Single-residue replacements in an antibody Fv modelled against a spore coat protein

The target is a spore coat protein from Bacillota, possibly a single domain of it.

Target sequence: MNSKAQLTPHEMLELHEIIRSEALCSKKIQTTLAIVDDPDLRSFMQLSLQSKKDTLTQYQALYNQVTQQQ

Starting Fv, numbered sequentially along each chain: VH: EVQLQQSGAELVRPGALVKLSCKASGFTFTSYALHWVKQRPEQGLELIGWIIPKNGLTIYDPKFQDKASITADTSSNTAYLQLSSLTSEDTAVYYCARFWVFSLDYWGQGTTLTVSS VL: DIKMTQSPSSMSASLGESVTITCKASRDISGELSWYQQKPWKSPKTLIYYAELLADGVPSRFSGSGSGQDYSLTISSLESDDTATYYCLQSEGNLSTFGSGTKLELK

This is the structural model for those sequences.
Amino acid sequence: MNSKAQLTPHEMLELHEIIRSEALCSKKIQTTLAIVDDPDLRSFMQLSLQSKKDTLTQYQALYNQVTQQQ
Amino acid sequence: EVQLQQSGAELVRPGALVKLSCKASGFTFTSYALHWVKQRPEQGLELIGWIIPKNGLTIYDPKFQDKASITADTSSNTAYLQLSSLTSEDTAVYYCARFWVFSLDYWGQGTTLTVSS
Amino acid sequence: DIKMTQSPSSMSASLGESVTITCKASRDISGELSWYQQKPWKSPKTLIYYAELLADGVPSRFSGSGSGQDYSLTISSLESDDTATYYCLQSEGNLSTFGSGTKLELK
């Protein structure tokens, strides 16, 4: 990935909102796991939660790069 | 098990130089920015700066720009904080912490630095 | 660059009460605020991230709220284990700033 891209203030706001949306969704999965008993559904939800955390990690890394350059 | 294992306590003289370490395990080191945080005795927390280990880029609080040097070694999953020209004002506990979703989600145990003549 | 004004600097409260700690930023930080608990001789522990999201393993009696410049941490049904110093952190832009801390003691 080429890490030298700059974003406009509007694009920075959009990236921030994507991170916010993913964080809220991951928290919703996490709280729902507290009440799910079915082992297959729990396994699927745990994989989904991990996938969202990995996505958040990638977006945060992008956000760090663009804020460091501005 | 995310872990940030920091180096041991240091007792050093004024004017010396010290290099503190923070070894990461349980997560992909190059995927997260790492922060260094200073806490003087009975004082609050202060950001020193942070590094993106993947490319070595660093940001420093202006207060520490001539005091601190932050580096990372991706082959050993270790971040370093070097402090130069030490004075009594540098006596503090120093933490490394992982940055994720606009927060410091995991913290090292801290390294106590004492600068004494 | 962004100043964080945290209040109060200290407080005393009784078991079972609710308390609120506030942080005000010198400009809009778009919810990029987190809360930490620190007990003597220990590393800080993350309580709340993104202003309102509870960190893993943190009891639900901790809650965060706020937007723009004004943020709060509320601890309901205080327990003896809640004796600690609490800090906010803003992470808008490329430099994070901590609040000055609130020392909470139980009567």

All structures and binding effects here are computed estimates that await experimental confirmation.

The first candidate carries light-chain Y50K, in CDR-L2. The original tyrosine hydrogen-bonds to the side chain and backbone of target His16 and lies against Ile19 and Arg20. Y50K is likely a large setback. The lysine variant has no reliably modelled binding position, so its contacts are unknown. A plausible cause is that a flexible, positively charged side chain gives up the ring's packing surface and brings like charge close to target Arg20. The starting Fv remains the working design.

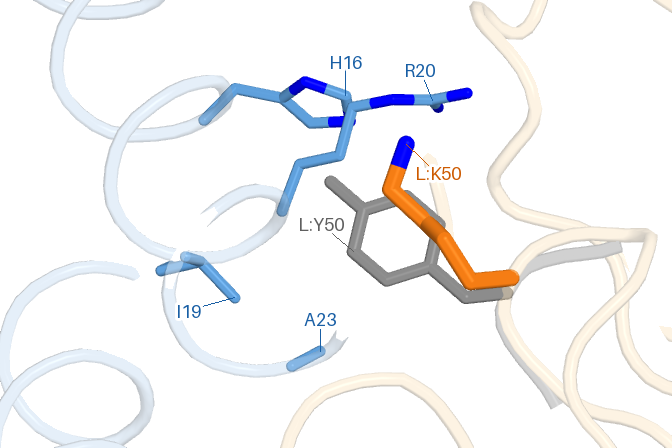
Light-chain Y50K is overlaid on the earlier design's pose, with the old side chain in gray, the new one in orange and target His16, Ile19, Arg20 and Ala23 in blue. Only one of the repeated predictions is pictured each time, with dashes for its possible hydrogen bonds; the description keeps to bonds found in a majority of the models.

Light-chain L53Y replaces a CDR-L2 leucine that rests against target Ala23 and Lys27. Compared with the working design, it is predicted to produce much looser binding, and it is not kept. The complex cannot be placed with confidence. A small target residue such as alanine lets the loop approach the helix closely, which may leave room for leucine but not for a longer, rigid ring.

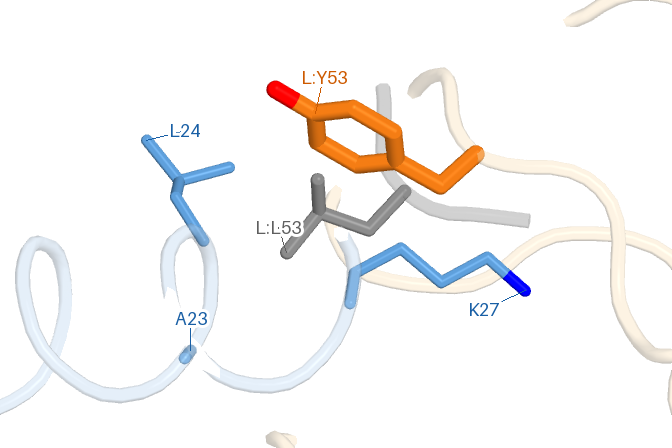
Light-chain L53Y is shown with target Ala23, Leu24 and Lys27.

Heavy-chain W100I alters CDR-H3, where the tryptophan covers target Lys53, Leu56 and Thr57 and hydrogen-bonds to Thr57. Binding to the target under W100I is predicted to be severely impaired, so Trp100 stays. No dependable arrangement emerges for the variant. Isoleucine is hydrophobic but has neither the broad face nor the NH donor of the indole, and either loss could be responsible.

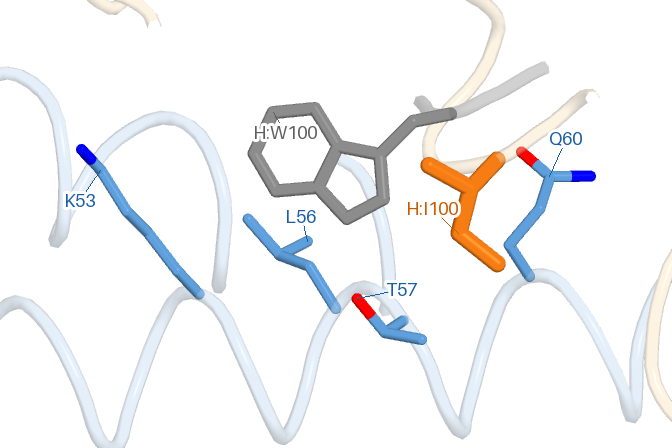
Heavy-chain W100I is shown with target Lys53, Leu56, Thr57 and Gln60.

Heavy-chain V101S changes the adjacent valine, which contacts target Leu56 and makes a backbone hydrogen bond to Gln60. V101S is likely a major setback and is set aside. Its bound geometry is uncertain. Serine retains the same backbone groups, so the weakness probably lies in offering a small polar side chain to a nonpolar leucine.

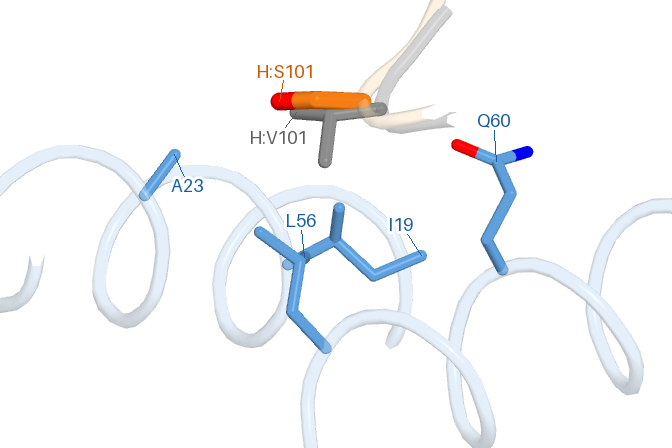
Heavy-chain V101S appears beside target Ile19, Ala23, Leu56 and Gln60.

Heavy-chain Y32F removes the hydroxyl from a CDR-H1 tyrosine that both leans on target Thr57 and hydrogen-bonds to it. Relative to the working design, it produces about equivalent predicted binding, and the tyrosine is retained. Phenylalanine keeps the packing without the hydrogen bond. That bond therefore seems to add little, perhaps because water satisfies the threonine about as well.

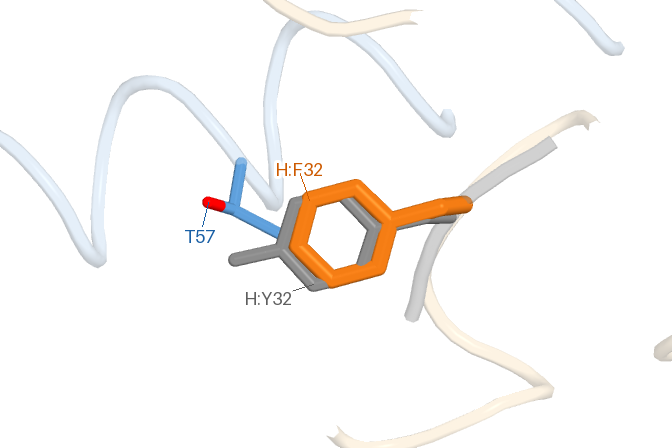
Heavy-chain Y32F is shown with target Thr57.

Heavy-chain V101W puts a bulky aromatic group in place of the valine that meets target Leu56 and Gln60. Computed binding under V101W is greatly impaired, and the candidate is dropped. No trustworthy contacts can be assigned. Extra nonpolar surface apparently does not suffice here, and the indole may be too large for the space between loop and target.

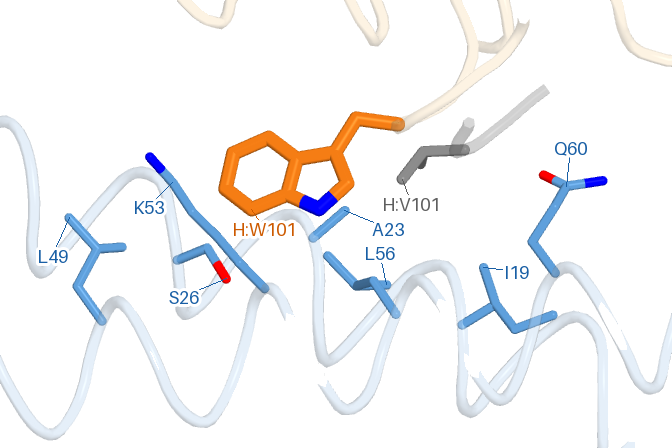
Heavy-chain V101W appears among target Ile19, Ala23, Ser26, Leu49, Lys53, Leu56 and Gln60.

Heavy-chain V101G removes altogether the side chain that sits against target Leu56. G101 leaves only backbone at this position. The replacement is likely a large setback, and valine is kept. The model does not settle on a bound arrangement. Glycine presumably leaves a gap and may also loosen the loop whose backbone engages target Gln60.

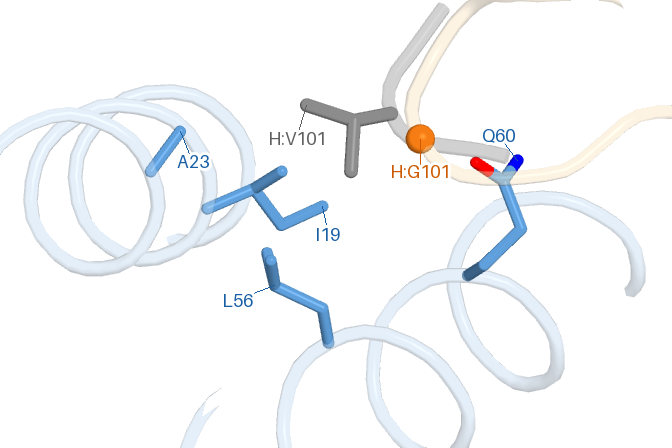
Heavy-chain V101G is shown with target Ile19, Ala23, Leu56 and Gln60.

Heavy-chain F99H exchanges the CDR-H3 phenylalanine lying against target Gln60 for a smaller, more polar ring. Set against the working design, it is expected to give much the same binding and is not adopted. Histidine still rests on Gln60, suggesting that a flat ring of modest size serves here whether or not it is strongly hydrophobic.

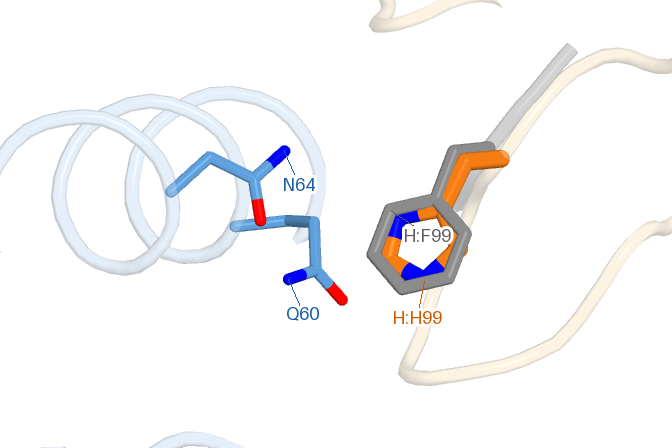
Heavy-chain F99H appears beside target Gln60 and Asn64.

Heavy-chain V101E introduces a charge at the valine that touches target Leu56 and bonds through its backbone to Gln60. Binding under V101E is predicted to be strongly impaired, leaving the working design unchanged. The variant's placement is unreliable, but burying a carboxylate beside leucine would probably be costly. Taken with the serine, tryptophan and glycine results, this points to a need for a compact nonpolar side chain.

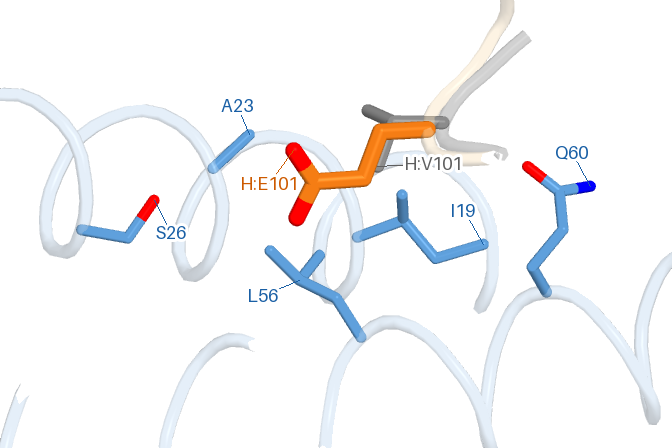
Heavy-chain V101E is overlaid on the earlier design's pose, with target Ile19, Ala23, Ser26, Leu56 and Gln60.

Light-chain Y49F takes the hydroxyl from a framework tyrosine that only grazes target Lys27. Y49F is likely a severe setback and is rejected. No convincing complex is obtained, and so slight a contact does not explain the result. The hydroxyl might help to organize the neighbouring antibody loops, although this is conjecture.

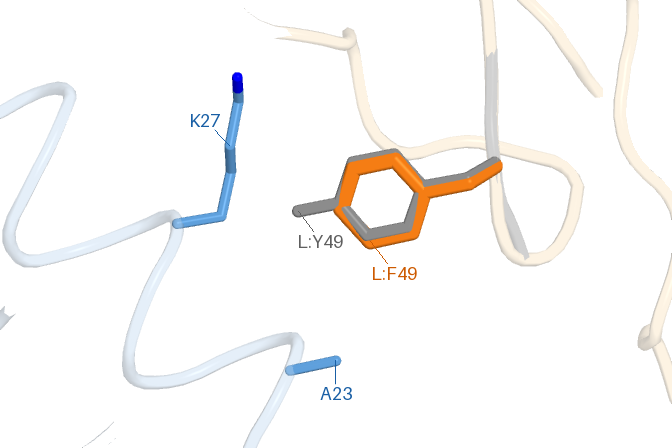
Light-chain Y49F is overlaid on the earlier design's pose, with target Ala23 and Lys27.

Heavy-chain W50T shrinks a CDR-H2 tryptophan that lies across target Asn64 and Gln68. In comparison with the working design, it produces looser predicted binding, so the tryptophan stays. The new contacts cannot be read with confidence. Amide side chains can lie flat on an aromatic face, and threonine is probably too short to provide such a surface.

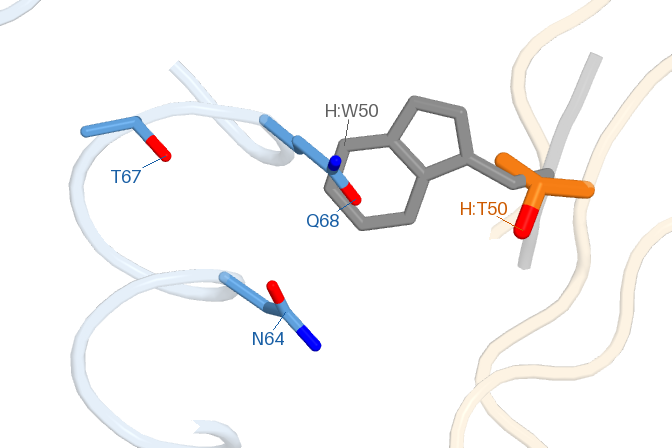
Heavy-chain W50T is shown with target Asn64, Thr67 and Gln68.

Light-chain Y50F returns to the tyrosine that hydrogen-bonds to target His16 and contacts Ile19 and Arg20. Binding to the target under Y50F is predicted to be improved, and this candidate becomes the working design. Phenylalanine forgoes the hydrogen bonds and packs against His16 as well as Ile19 and Arg20, while the backbone of light-chain Ser30 gains a hydrogen bond to target Arg20. Read alongside Y50K, this suggests that the ring is the useful part. The hydroxyl's bonds may not have repaid the cost of removing it from water.

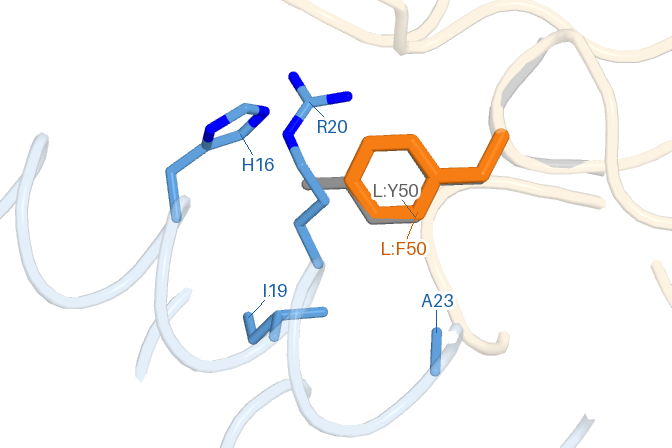
Light-chain Y50F appears with target His16, Ile19, Arg20 and Ala23.

Heavy-chain Y32F is tried again, now alongside light-chain Phe50, with the original tyrosine still touching and hydrogen-bonding to target Thr57. Y32F is likely neutral and is not carried forward. As before, the ring remains against Thr57 and the hydrogen bond appears dispensable. The same tyrosine-to-phenylalanine change can thus be predicted to help, harm or do little, depending on its surroundings.

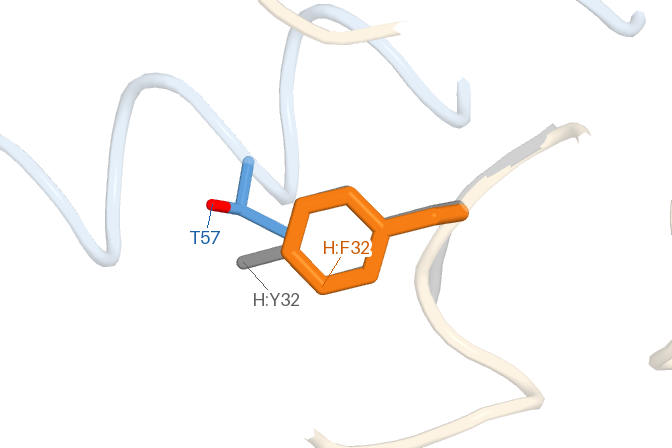
Heavy-chain Y32F appears beside target Thr57.

Heavy-chain I52D places a short acidic side chain in CDR-H2, where isoleucine contacts target Asn64, Gln65 and Gln68. Compared with the working design, it is predicted to produce tighter binding, and it is carried forward with light-chain Y50F. The aspartate only brushes Gln68, and the bond from light-chain Ser30 to target Arg20 is lost, so the contacts do not account for the gain. One possibility is that a well-hydrated residue suits this amide-rich surface better than a hydrophobic one.

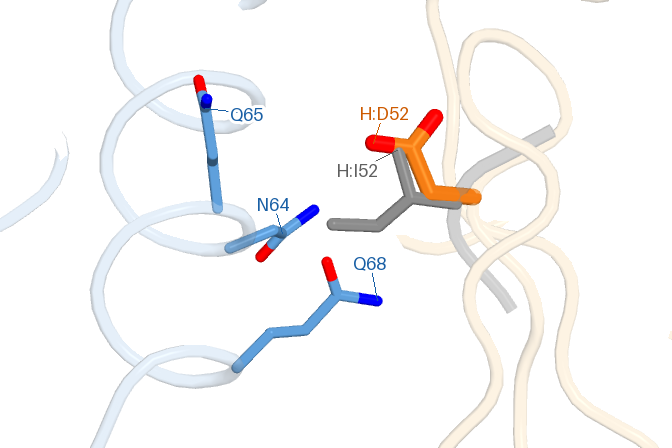
Heavy-chain I52D is shown with target Asn64, Gln65 and Gln68.

Light-chain E52S replaces a CDR-L2 glutamate that forms a salt bridge with target Arg20 in the starting Fv but has only a marginal contact with Leu24 in the working design. Modelled binding under E52S is greatly impaired, and the glutamate is retained. The variant has no well-defined bound position, and the Leu24 contact is too slight to explain this. The negative charge may matter at longer range, since this face of the target carries Arg20 and Lys27.

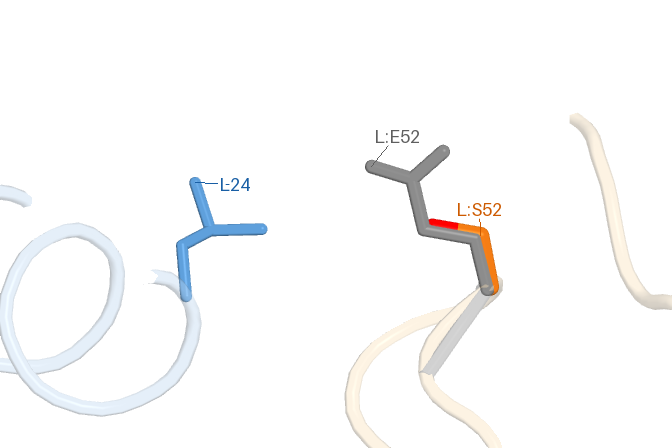
Light-chain E52S is overlaid on the earlier design's pose, with target Leu24.

Heavy-chain F99W enlarges the ring that rests against target Gln60. F99W is likely a large setback and is discarded. Tryptophan still meets Gln60, but the backbone hydrogen bond from heavy-chain Leu57 to target Gln68 disappears. Because histidine is tolerated at position 99, size is the probable difficulty, with the larger ring perhaps shifting the fit enough to disturb CDR-H2.

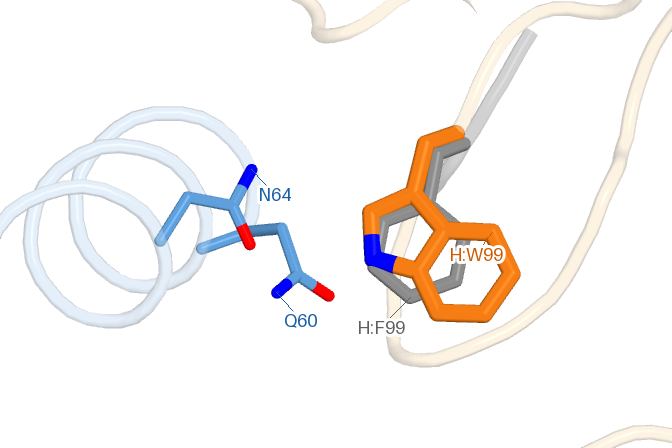
Heavy-chain F99W is shown with target Gln60 and Asn64.

Heavy-chain L57G removes the side chain of a CDR-H2 leucine that lies against target Gln68 and hydrogen-bonds to it through the backbone. Relative to the working design, it produces tighter computed binding and is adopted. Glycine gives up the packing but keeps the backbone bond, and the bond between light-chain Ser30 and target Arg20 returns. The backbone therefore seems to be what counts here, and glycine's conformational freedom may let it meet Gln68 with less strain.

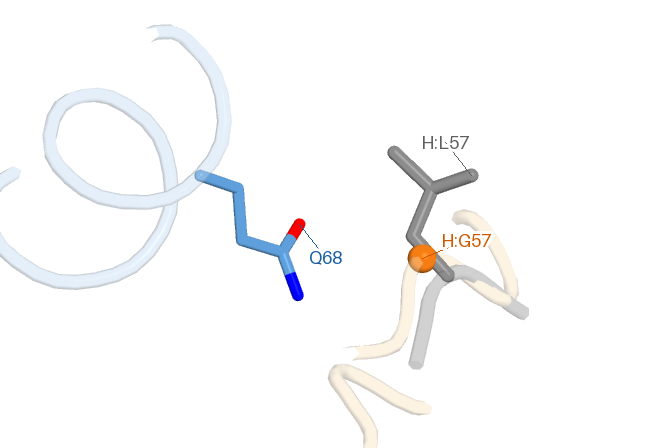
Heavy-chain L57G appears beside target Gln68.

The best design overall combines light-chain Y50F with heavy-chain I52D and L57G. It is predicted to bind far better than the starting Fv, and its interface is modelled with confidence.

Final sequence: VH: EVQLQQSGAELVRPGALVKLSCKASGFTFTSYALHWVKQRPEQGLELIGWIDPKNGGTIYDPKFQDKASITADTSSNTAYLQLSSLTSEDTAVYYCARFWVFSLDYWGQGTTLTVSS VL: DIKMTQSPSSMSASLGESVTITCKASRDISGELSWYQQKPWKSPKTLIYFAELLADGVPSRFSGSGSGQDYSLTISSLESDDTATYYCLQSEGNLSTFGSGTKLELK

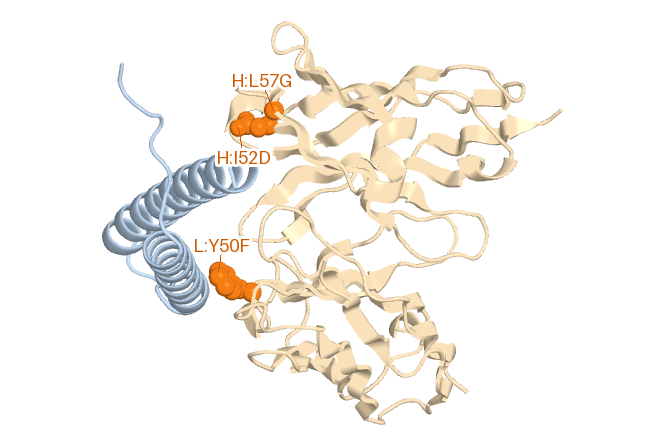
The whole final complex is shown with the target in pale blue, the binder in pale orange and the side chains that differ from the start as orange spheres.

The predictions favor a binder that sets closely fitted aromatic and aliphatic side chains against the target's helices. Heavy-chain CDR-H3 supplies the broad Trp100 over target Lys53, Leu56 and Thr57, the compact nonpolar Val101 at Leu56, and a ring of modest size at position 99 against Gln60. Heavy-chain Phe102, which is not varied, contacts target Ile19 and Tyr63. Near target Asn64 and Gln68, the preferred heavy-chain residues are tryptophan at 50, aspartate at 52 and glycine at 57, while either tyrosine or phenylalanine serves at heavy-chain 32 beside target Thr57.

Along target His16 to Lys27, the predictions favor a plain aromatic ring at light-chain 50 and leucine at 53, with light-chain Tyr49 and the acidic Glu52 preserved despite their slight direct contacts. Light-chain Asp56, also untested, forms salt bridges with target Lys27 and Lys53. The changes to avoid, on these estimates, are lysine at light-chain 50, added bulk at light-chain 53 or heavy-chain 99 and 101, a polar or absent side chain at heavy-chain 101, and small substitutes for heavy-chain Trp50 or Trp100.